# Mutating a minibinder against Pseudomonas thioredoxin

The target is thioredoxin from Pseudomonas.

Target sequence: MVPYKELFATGQRFDGFVKTGLPAERTAMQHFADRIRRPGELSTATQQRLTAIQGTYHLLIAGEIWCPDCQINVAAFDYLCEVQPAIDLAIVSRGRAQNTLQAELGLEKIAIPLVLVLDEHFRLIGQFVERPQGVVTDGGEQALREYKMGNHMQDSIMEVLAMIEMFEKQAV

Starting binder: DEEEEEEFIDYLAQASDEYFAIFVDTAFSGLDEALDNGDRKLLKLVLTRLRMILDFIEDHPKQAEIFEEILEEHLRKRQ

The two are predicted to dock like this:
Amino acid sequence: MVPYKELFATGQRFDGFVKTGLPAERTAMQHFADRIRRPGELSTATQQRLTAIQGTYHLLIAGEIWCPDCQINVAAFDYLCEVQPAIDLAIVSRGRAQNTLQAELGLEKIAIPLVLVLDEHFRLIGQFVERPQGVVTDGGEQALREYKMGNHMQDSIMEVLAMIEMFEKQAV
Amino acid sequence: DEEEEEEFIDYLAQASDEYFAIFVDTAFSGLDEALDNGDRKLLKLVLTRLRMILDFIEDHPKQAEIFEEILEEHLRKRQ
């Protein structure tokens, strides 16, 4: 079986992850952390949905501080965990995730960030890969530019939230 | 360690010119801070990042041109 719990236990928390970065990387993380916390960035409706979550969940994140997509989305998911403390996160290197998870996930090379959404028993219930689907589906330069500025951070949070909500609706 | 260095180099091969420029700018600004503050730990990290970028551009002429342009701009700003 895939050792998600053991891998999660080896991961860094948000603050530890940020401290591994070069100065500009830490500044980027702080910028995105500040951005998602601006009034209105996370809608009242989304905050209420997060507060309504009943179970316990873990976000196992394969990521690297030098990866700009990781800088954006790890900051978003850290705020998700702040709004709903029943959800926590841990960040492991892409290499460690690749070595541990390659056979189980059937991935030749992991795109980062890879966020494995786990239930209280560390069973996989969903995953978020690299960028929110709206940006991927659009594929246009404007959508990509807006994403890189941090204009889609709520979308990333909503994707993870939707996976958890689907899981809870199917659970009795 | 060598596995983490391989991960960064592999990522450089997939990165857009924009992301590559960010990695170079990040390394140079980190170098300035390390030298200005005498921060030996930061200096070691920066030098590791620069070594990986230099290794990568040996076989990537387009990225070598981007690196040199950013280096020249960086030197001009420090005058």
């Amino acid at each position: 079986m895939v050792p998600y719990k053991e891998l999660f236990a080896t991961g860094q928390r948000f603050d530890g992850f940020v401290k591994t970065g070069l100065p500009a990387e830490r500044t980027a993380m702080q910028h995105f952390a500040d951005r998602i916390r601006r009034p209105g960035e996370l809608s009242t409706a989304t905050q209420q949905r997060l507060t309504a979550i009943q179970g316990t969940y873990h976000l196992l994140i394969a990521g690297e501080i030098w990866c700009p997509d990781c800088q954006i989305n790890v900051a978003a998911f850290d705020y998700l965990c702040e709004v709903q403390p029943a959800i926590d996160l841990a960040i492991v290197s892409r290499g460690r995730a690749q070595n541990t998870l390659q056979a189980e996930l059937g991935l030749e090379k992991i795109a980062i960030p890879l966020v494995l959404v786990l239930d209280e028993h560390f069973r996989l219930i969903g995953q978020f890969v690299e960028r929110p689907q709206g940006v991927v589906t659009d594929g246009g330069e404007q959508a990509l530019r807006e994403y890189k500025m941090g204009n889609h951070m709520q979308d990333s949070i909503m994707e993870v939230l939707a996976m958890i909500e689907m899981f809870e609706k199917q659970a009795v | 360690d060598e596995e983490e260095e391989e991960e960064f180099i592999d990522y450089l091969a997939q990165a857009s010119d924009e992301y590559f420029a960010i990695f170079v700018d990040t390394a140079f600004s980190g170098l300035d801070e390390a030298l200005d503050n005498g921060d030996r730990k930061l200096l070691k990290l920066v030098l590791t990042r620069l070594r990986m970028i230099l290794d990568f551009i040996e076989d990537h002429p387009k990225q070598a041109e981007i690196f040199e342009e950013i280096l020249e701009e960086h030197l001009r700003k420090r005058q």

All structures and binding effects here, however plausible, are computed predictions rather than measurements.

## Contacts along the three helices

Q: Might mutating the binder's tyrosine 19 to aspartate and phenylalanine 23 to histidine weaken binding?

A: Yes, far poorer binding is expected. Both helix 2 rings lie against target Pro68, and Tyr19 also contacts target Lys148 and hydrogen-bonds to Asp69. In a shifted pose, Asp19 only grazes Lys148 and His23 moves to target Trp66. Uncovering Pro68 may be costly. The starting design remains the baseline.

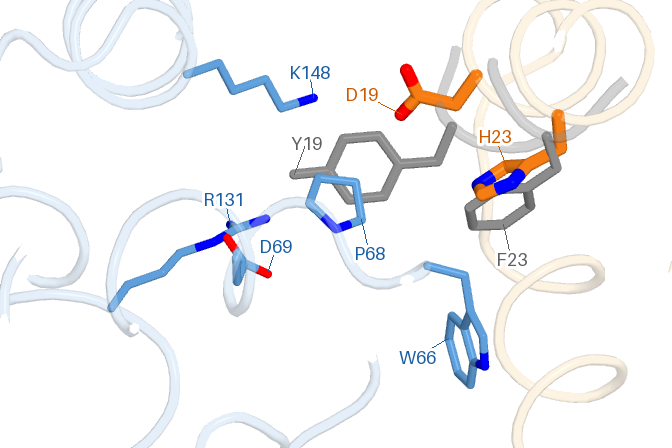
Tyrosine 19 to aspartate and phenylalanine 23 to histidine near target Trp66, Pro68 and Lys148, with old side chains gray, new ones orange and target residues blue. These views use one predicted model apiece and draw its polar contacts as dashes; the discussion ignores those that don't recur across predictions.

Q: Is glutamate 7 to lysine with leucine 45 to methionine a gain, a loss or neutral?

A: A predicted loss. Met45 keeps the leucine's contact with target Leu22. On helix 1, Lys7 gains a hydrogen bond to target Gln98 but gives up the salt bridge to Arg94. Placing a positive charge beside that arginine is the likelier problem.

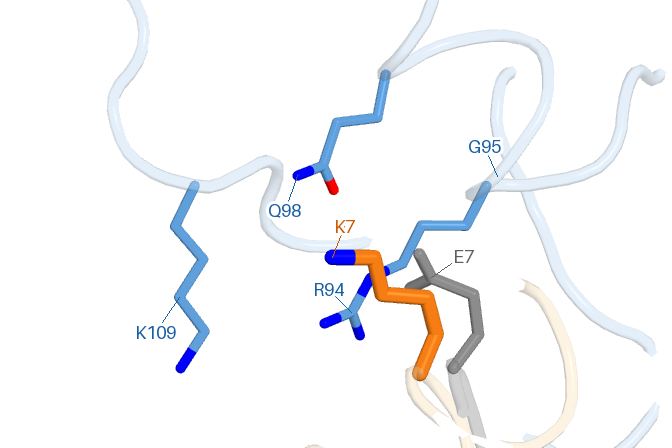
Glutamate 7 to lysine beside target Arg94 and Gln98.

Q: What follows from phenylalanine 8 to glutamine, alanine 27 to valine and arginine 49 to tyrosine?

A: Probably much weaker engagement. In the baseline, Phe8 and Arg49 both touch target Trp66, Arg49 pairs with target Glu25, and Ala27 brushes target Leu22. The variant has no reliable placement, so any harm from losing the ring or salt bridge is inferred.

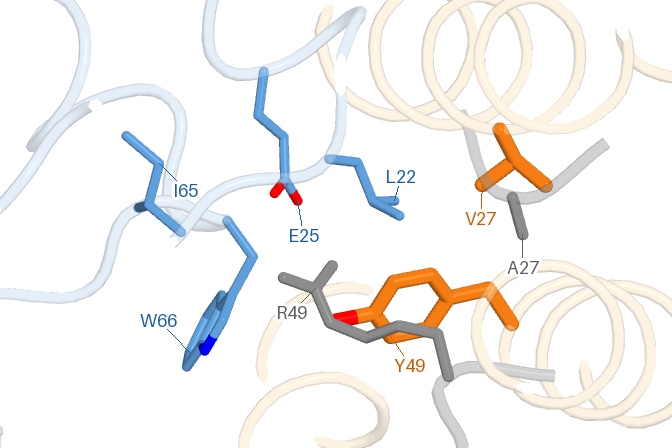
Arginine 49 to tyrosine and alanine 27 to valine near target Leu22, Glu25 and Trp66.

Q: Do alanine 15 to methionine, phenylalanine 23 to asparagine and valine 46 to alanine help or harm?

A: They are predicted to harm greatly. The binder docks differently, with residue 23 trading target Pro68 for Thr20. Loop residue 15 has no lasting contact before or after, and residue 46 loses its faint touch on target Leu22. Position 23, with the most contact to lose, is the main suspect.

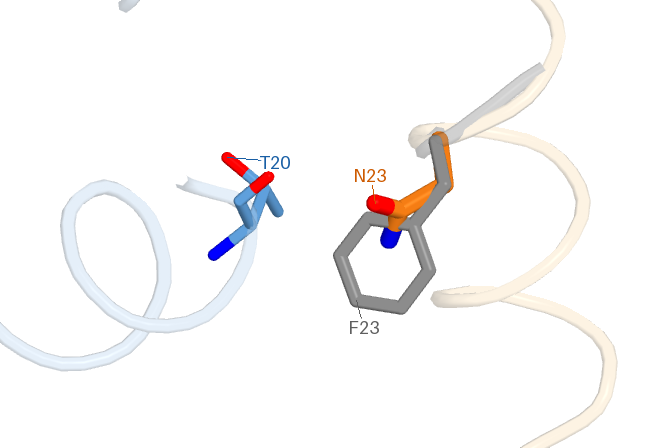
Phenylalanine 23 to asparagine near target Thr20, with the old binder overlaid on the new pose.

Q: Should glutamate 7 to methionine, aspartate 10 to histidine and valine 46 to tyrosine make binding poorer?

A: Yes, much poorer binding is expected. Two acids disappear, along with their salt bridges to target Arg94 and Lys109, while a bulky ring replaces the valine near target Leu22. No trustworthy pose emerges to separate these effects.

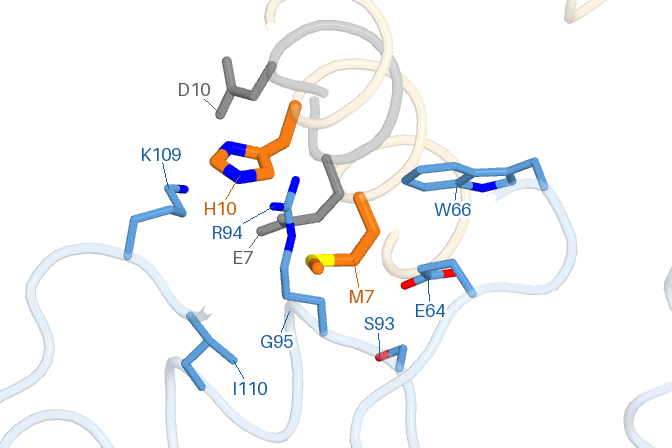
Glutamate 7 to methionine and aspartate 10 to histidine near target Arg94 and Lys109, with the variant overlaid on the earlier pose.

Q: How would you label glutamate 7 to aspartate, phenylalanine 23 to glutamine and valine 46 to alanine?

A: A predicted gain. The shorter Asp7 stays against target Arg94, adds contact with Trp66 and hydrogen-bonds to Gly95's backbone, despite nearing the like-charged Glu64. Gln23 trades packing on target Pro68 for a hydrogen bond to Trp66's backbone, while binder Tyr11 picks up Pro68. Ala46 still just skims target Leu22. The new backbone bonds may explain the gain, though no mutation is isolated. All three enter the baseline.

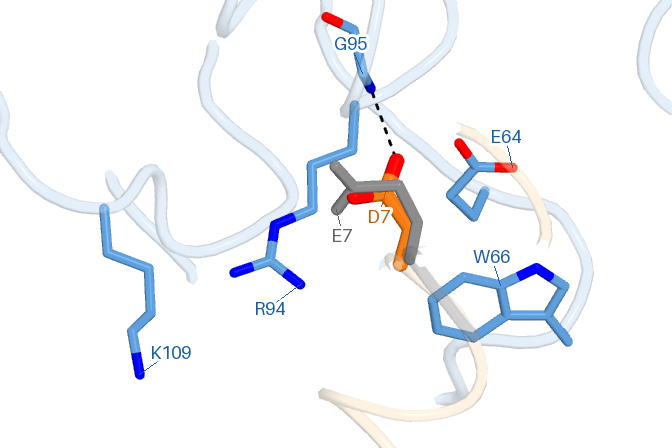
Glutamate 7 to aspartate among target Glu64, Trp66, Arg94 and Gly95.

## The Lys148 edge and the start of helix 1

Q: What do tyrosine 19 to glutamate and aspartate 55 to serine do to engagement?

A: They probably strengthen it. Glu19 replaces ring packing on target Pro68 and Lys148 with a salt bridge to that lysine. It reaches farther than the aspartate tried earlier, which may matter. Residue 55, on helix 3, has no steady target contact either way. Both mutations are carried forward.

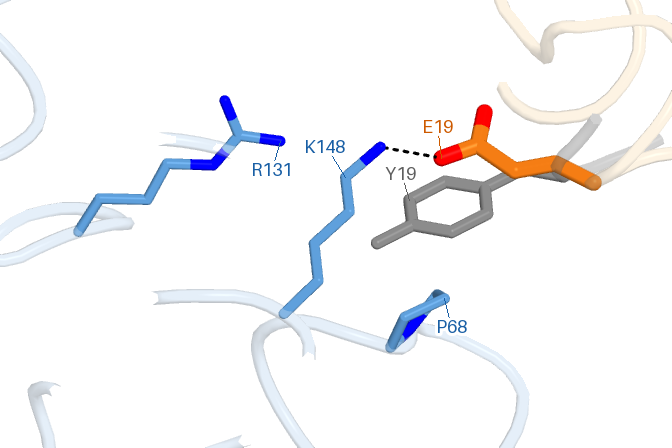
Tyrosine 19 to glutamate beside target Pro68 and Lys148.

Q: Plainly, do glutamate 3 to leucine and glutamate 33 to alanine help or harm?

A: They are expected to do considerable harm. Glu3 touches target Gly95 and hydrogen-bonds to Asn99, while Glu33 rests on target Pro23. In the variant's different pose, Leu3 has no stable partner and Ala33 meets target Trp66. The two glutamates may help orient the binder.

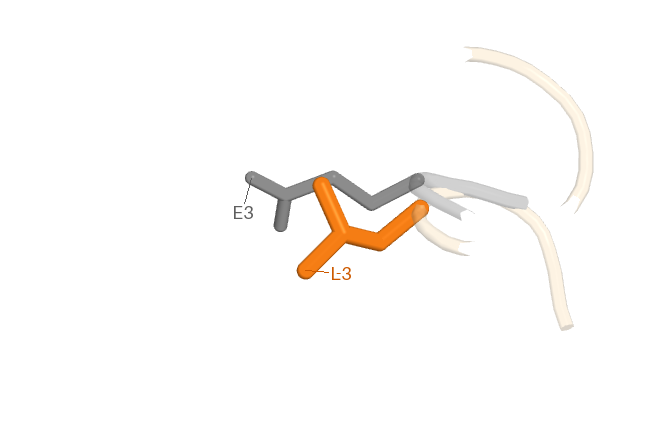
Glutamate 3 to leucine, with the old binder overlaid on the new pose and no target residue close enough to draw.

Q: Might glutamate 3 to methionine with glutamate 19 to alanine bind more poorly?

A: No, predicted binding is similar. Flexible Met3 lies against target Gly95 and Asn99 without the hydrogen bond, and Ala19 loses the bridge to target Lys148. Either both polar contacts are dispensable or the mutations offset each other. The baseline is unchanged.

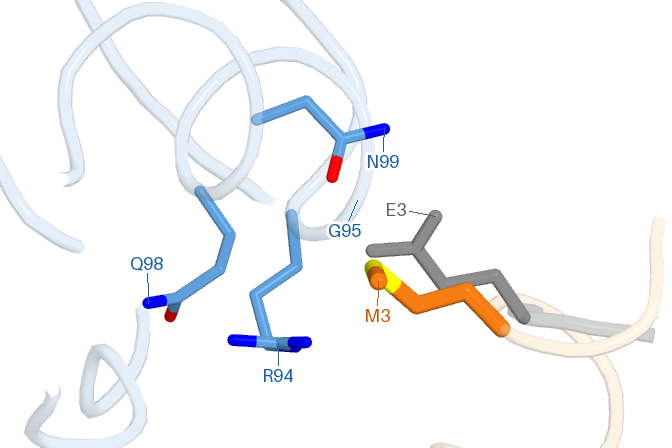
Glutamate 3 to methionine beside target Gly95 and Asn99.

## Around target Trp66 and Arg94

Q: Gain, loss or neutral: glutamate 3 to lysine, phenylalanine 8 to tyrosine and glutamate 33 to threonine?

A: A large predicted loss, with a different pose. Lys3 leaves target Asn99, Tyr8 moves from target Trp66 to Leu22, and Thr33 leaves target Pro23 for Trp66 and a hydrogen bond to Arg94. Both variants altering positions 3 and 33 together relocate, suggesting that at least one guides placement.

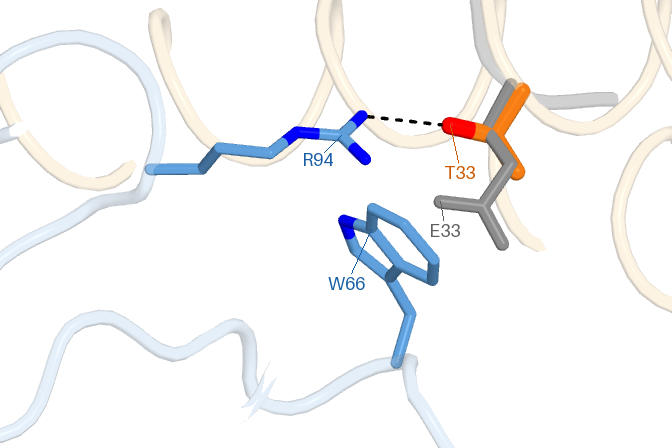
Glutamate 33 to threonine near target Trp66 and Arg94, with the old binder overlaid on the new pose.

Q: What is the consequence of aspartate 7 to glutamate with threonine 26 to glutamate?

A: Probably far weaker engagement. Binder Thr26 nestles against target Leu22, Ala24 and Glu25, an unpromising place for a longer acid. The binder docks another way, leaving Glu26 near the like-charged target Glu64, while residue 7 switches its salt bridge from target Arg94 to Arg26.

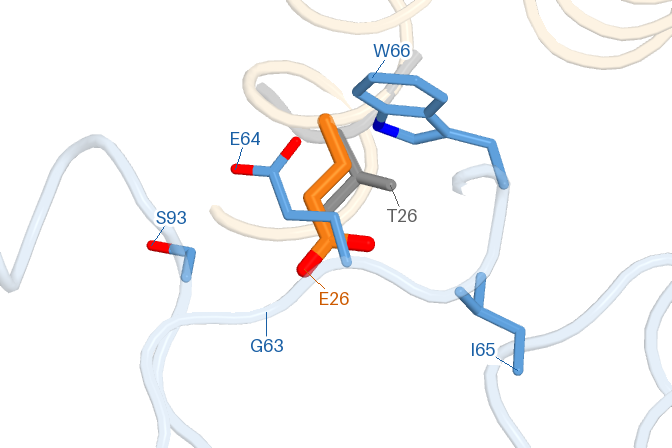
Threonine 26 to glutamate near target Glu64 and Ser93, with the old binder overlaid on the new pose.

Q: Do aspartate 10 to methionine, glutamate 19 to arginine and leucine 42 to glycine help or harm?

A: Harm is predicted. Met10 loses the bridge to target Lys109. Arg19 reaches target Pro68 but puts positive charge beside Lys148. Gly42 gives up target Pro23 and may loosen helix 3. Any of these could contribute.

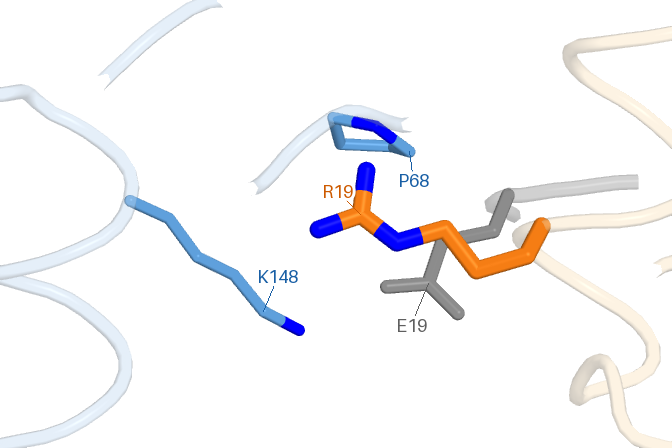
Glutamate 19 to arginine beside target Pro68 and Lys148.

Q: Might aspartate 7 to glutamate with glutamine 23 to asparagine weaken binding?

A: Yes, poorer binding is expected. Both mutations preserve chemistry, yet the pose changes. Glu7 again pairs with target Arg26, and Asn23 leaves target Trp66's backbone for Thr20. Length seems to matter: asparagine may be too short for glutamine's hydrogen bond.

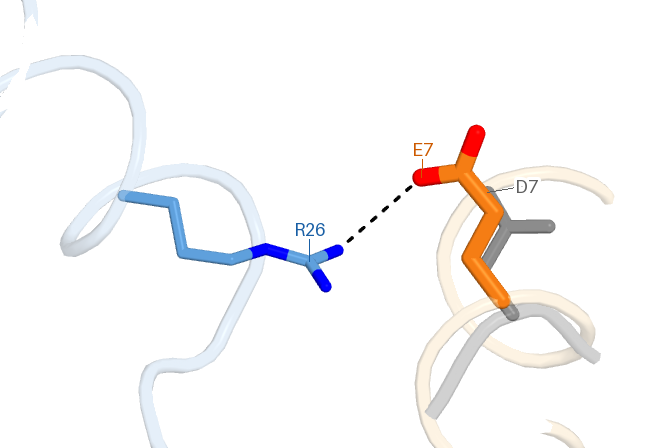
Aspartate 7 to glutamate near target Arg26, with the old binder overlaid on the new pose.

Q: Which label fits glutamate 3 to glutamine, glutamate 19 to methionine and arginine 49 to tryptophan?

A: A large predicted loss. In a different pose, Gln3 loses its target contacts and Met19 moves from target Lys148 to Gln12. Trp49 contacts target Leu22, Ile65 and Trp66 and hydrogen-bonds to Thr20's backbone, but cannot form arginine's salt bridge to Glu25. The added packing apparently does not offset the losses.

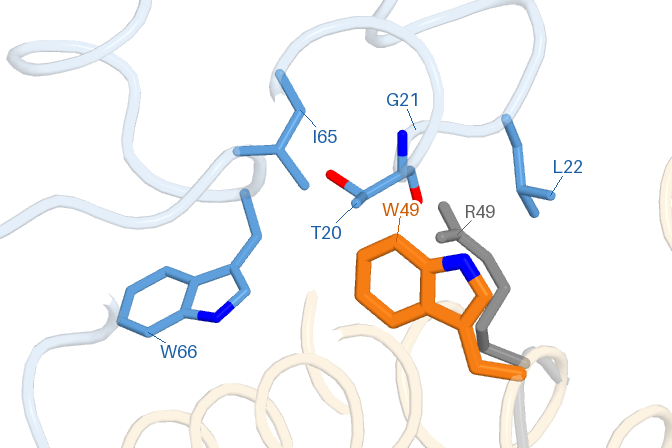
Arginine 49 to tryptophan among target Thr20, Leu22, Ile65 and Trp66, with the old binder overlaid on the new pose.

Q: What should aspartate 7 to tyrosine and glutamate 19 to tryptophan do to engagement?

A: Probably weaken it. Tyr7 hydrogen-bonds to target Arg94 and touches Gln98, while Trp19 lies against target Pro68 and Lys148. Both positions lose their salt bridges, and binder Glu3 loses its bond to target Asn99. The rings seem inadequate compensation, even with a new bridge from binder Glu33 to target Arg26.

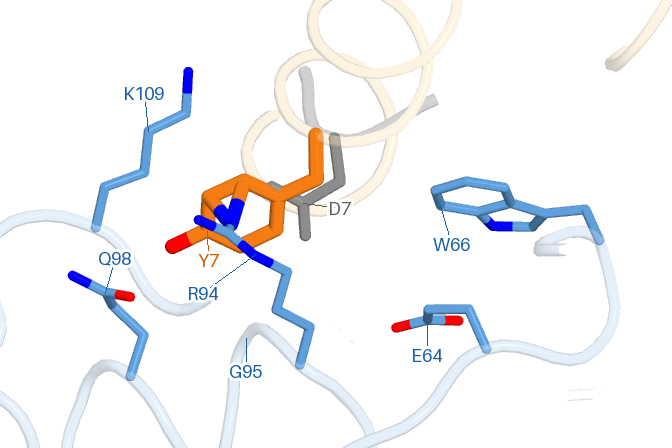
Aspartate 7 to tyrosine near target Trp66, Arg94 and Gln98.

## What the target wants

The best design carries Asp7, Glu19, Gln23, Ala46 and Ser55. It has a confidently modelled interface and is predicted to bind far better than the start.

Final binder: DEEEEEDFIDYLAQASDEEFAIQVDTAFSGLDEALDNGDRKLLKLALTRLRMILSFIEDHPKQAEIFEEILEEHLRKRQ

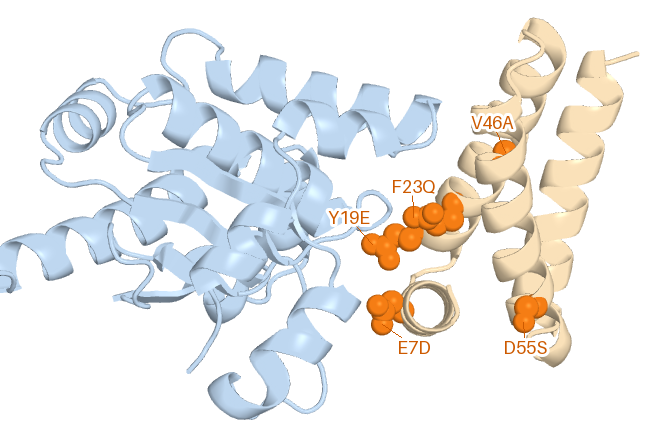
The final complex, with the target pale blue, the binder pale orange and side chains changed from the start as orange spheres.

The predictions favor surrounding target Trp66 with the binder's aromatic Phe8 and Tyr11, with Gln23 reaching its backbone. Binder Thr26, Glu33, Leu42 and Leu45 cover the target's Leu22 to Glu25 stretch, where the long, positive Arg49 supplies both packing and a salt bridge.

They also favor acids facing the target's positive charges: binder Asp7 at Arg94, Asp10 at Lys109 and, less critically, Glu19 at Lys148. Position 3 accepts glutamate or, alongside Ala19, methionine.

Since mutations were tested in groups, the cautions are tentative. The predictions argue against positive charges or large rings replacing the acids at 7 and 19, asparagine at 23, an acid at 26 and aromatic replacements for Arg49.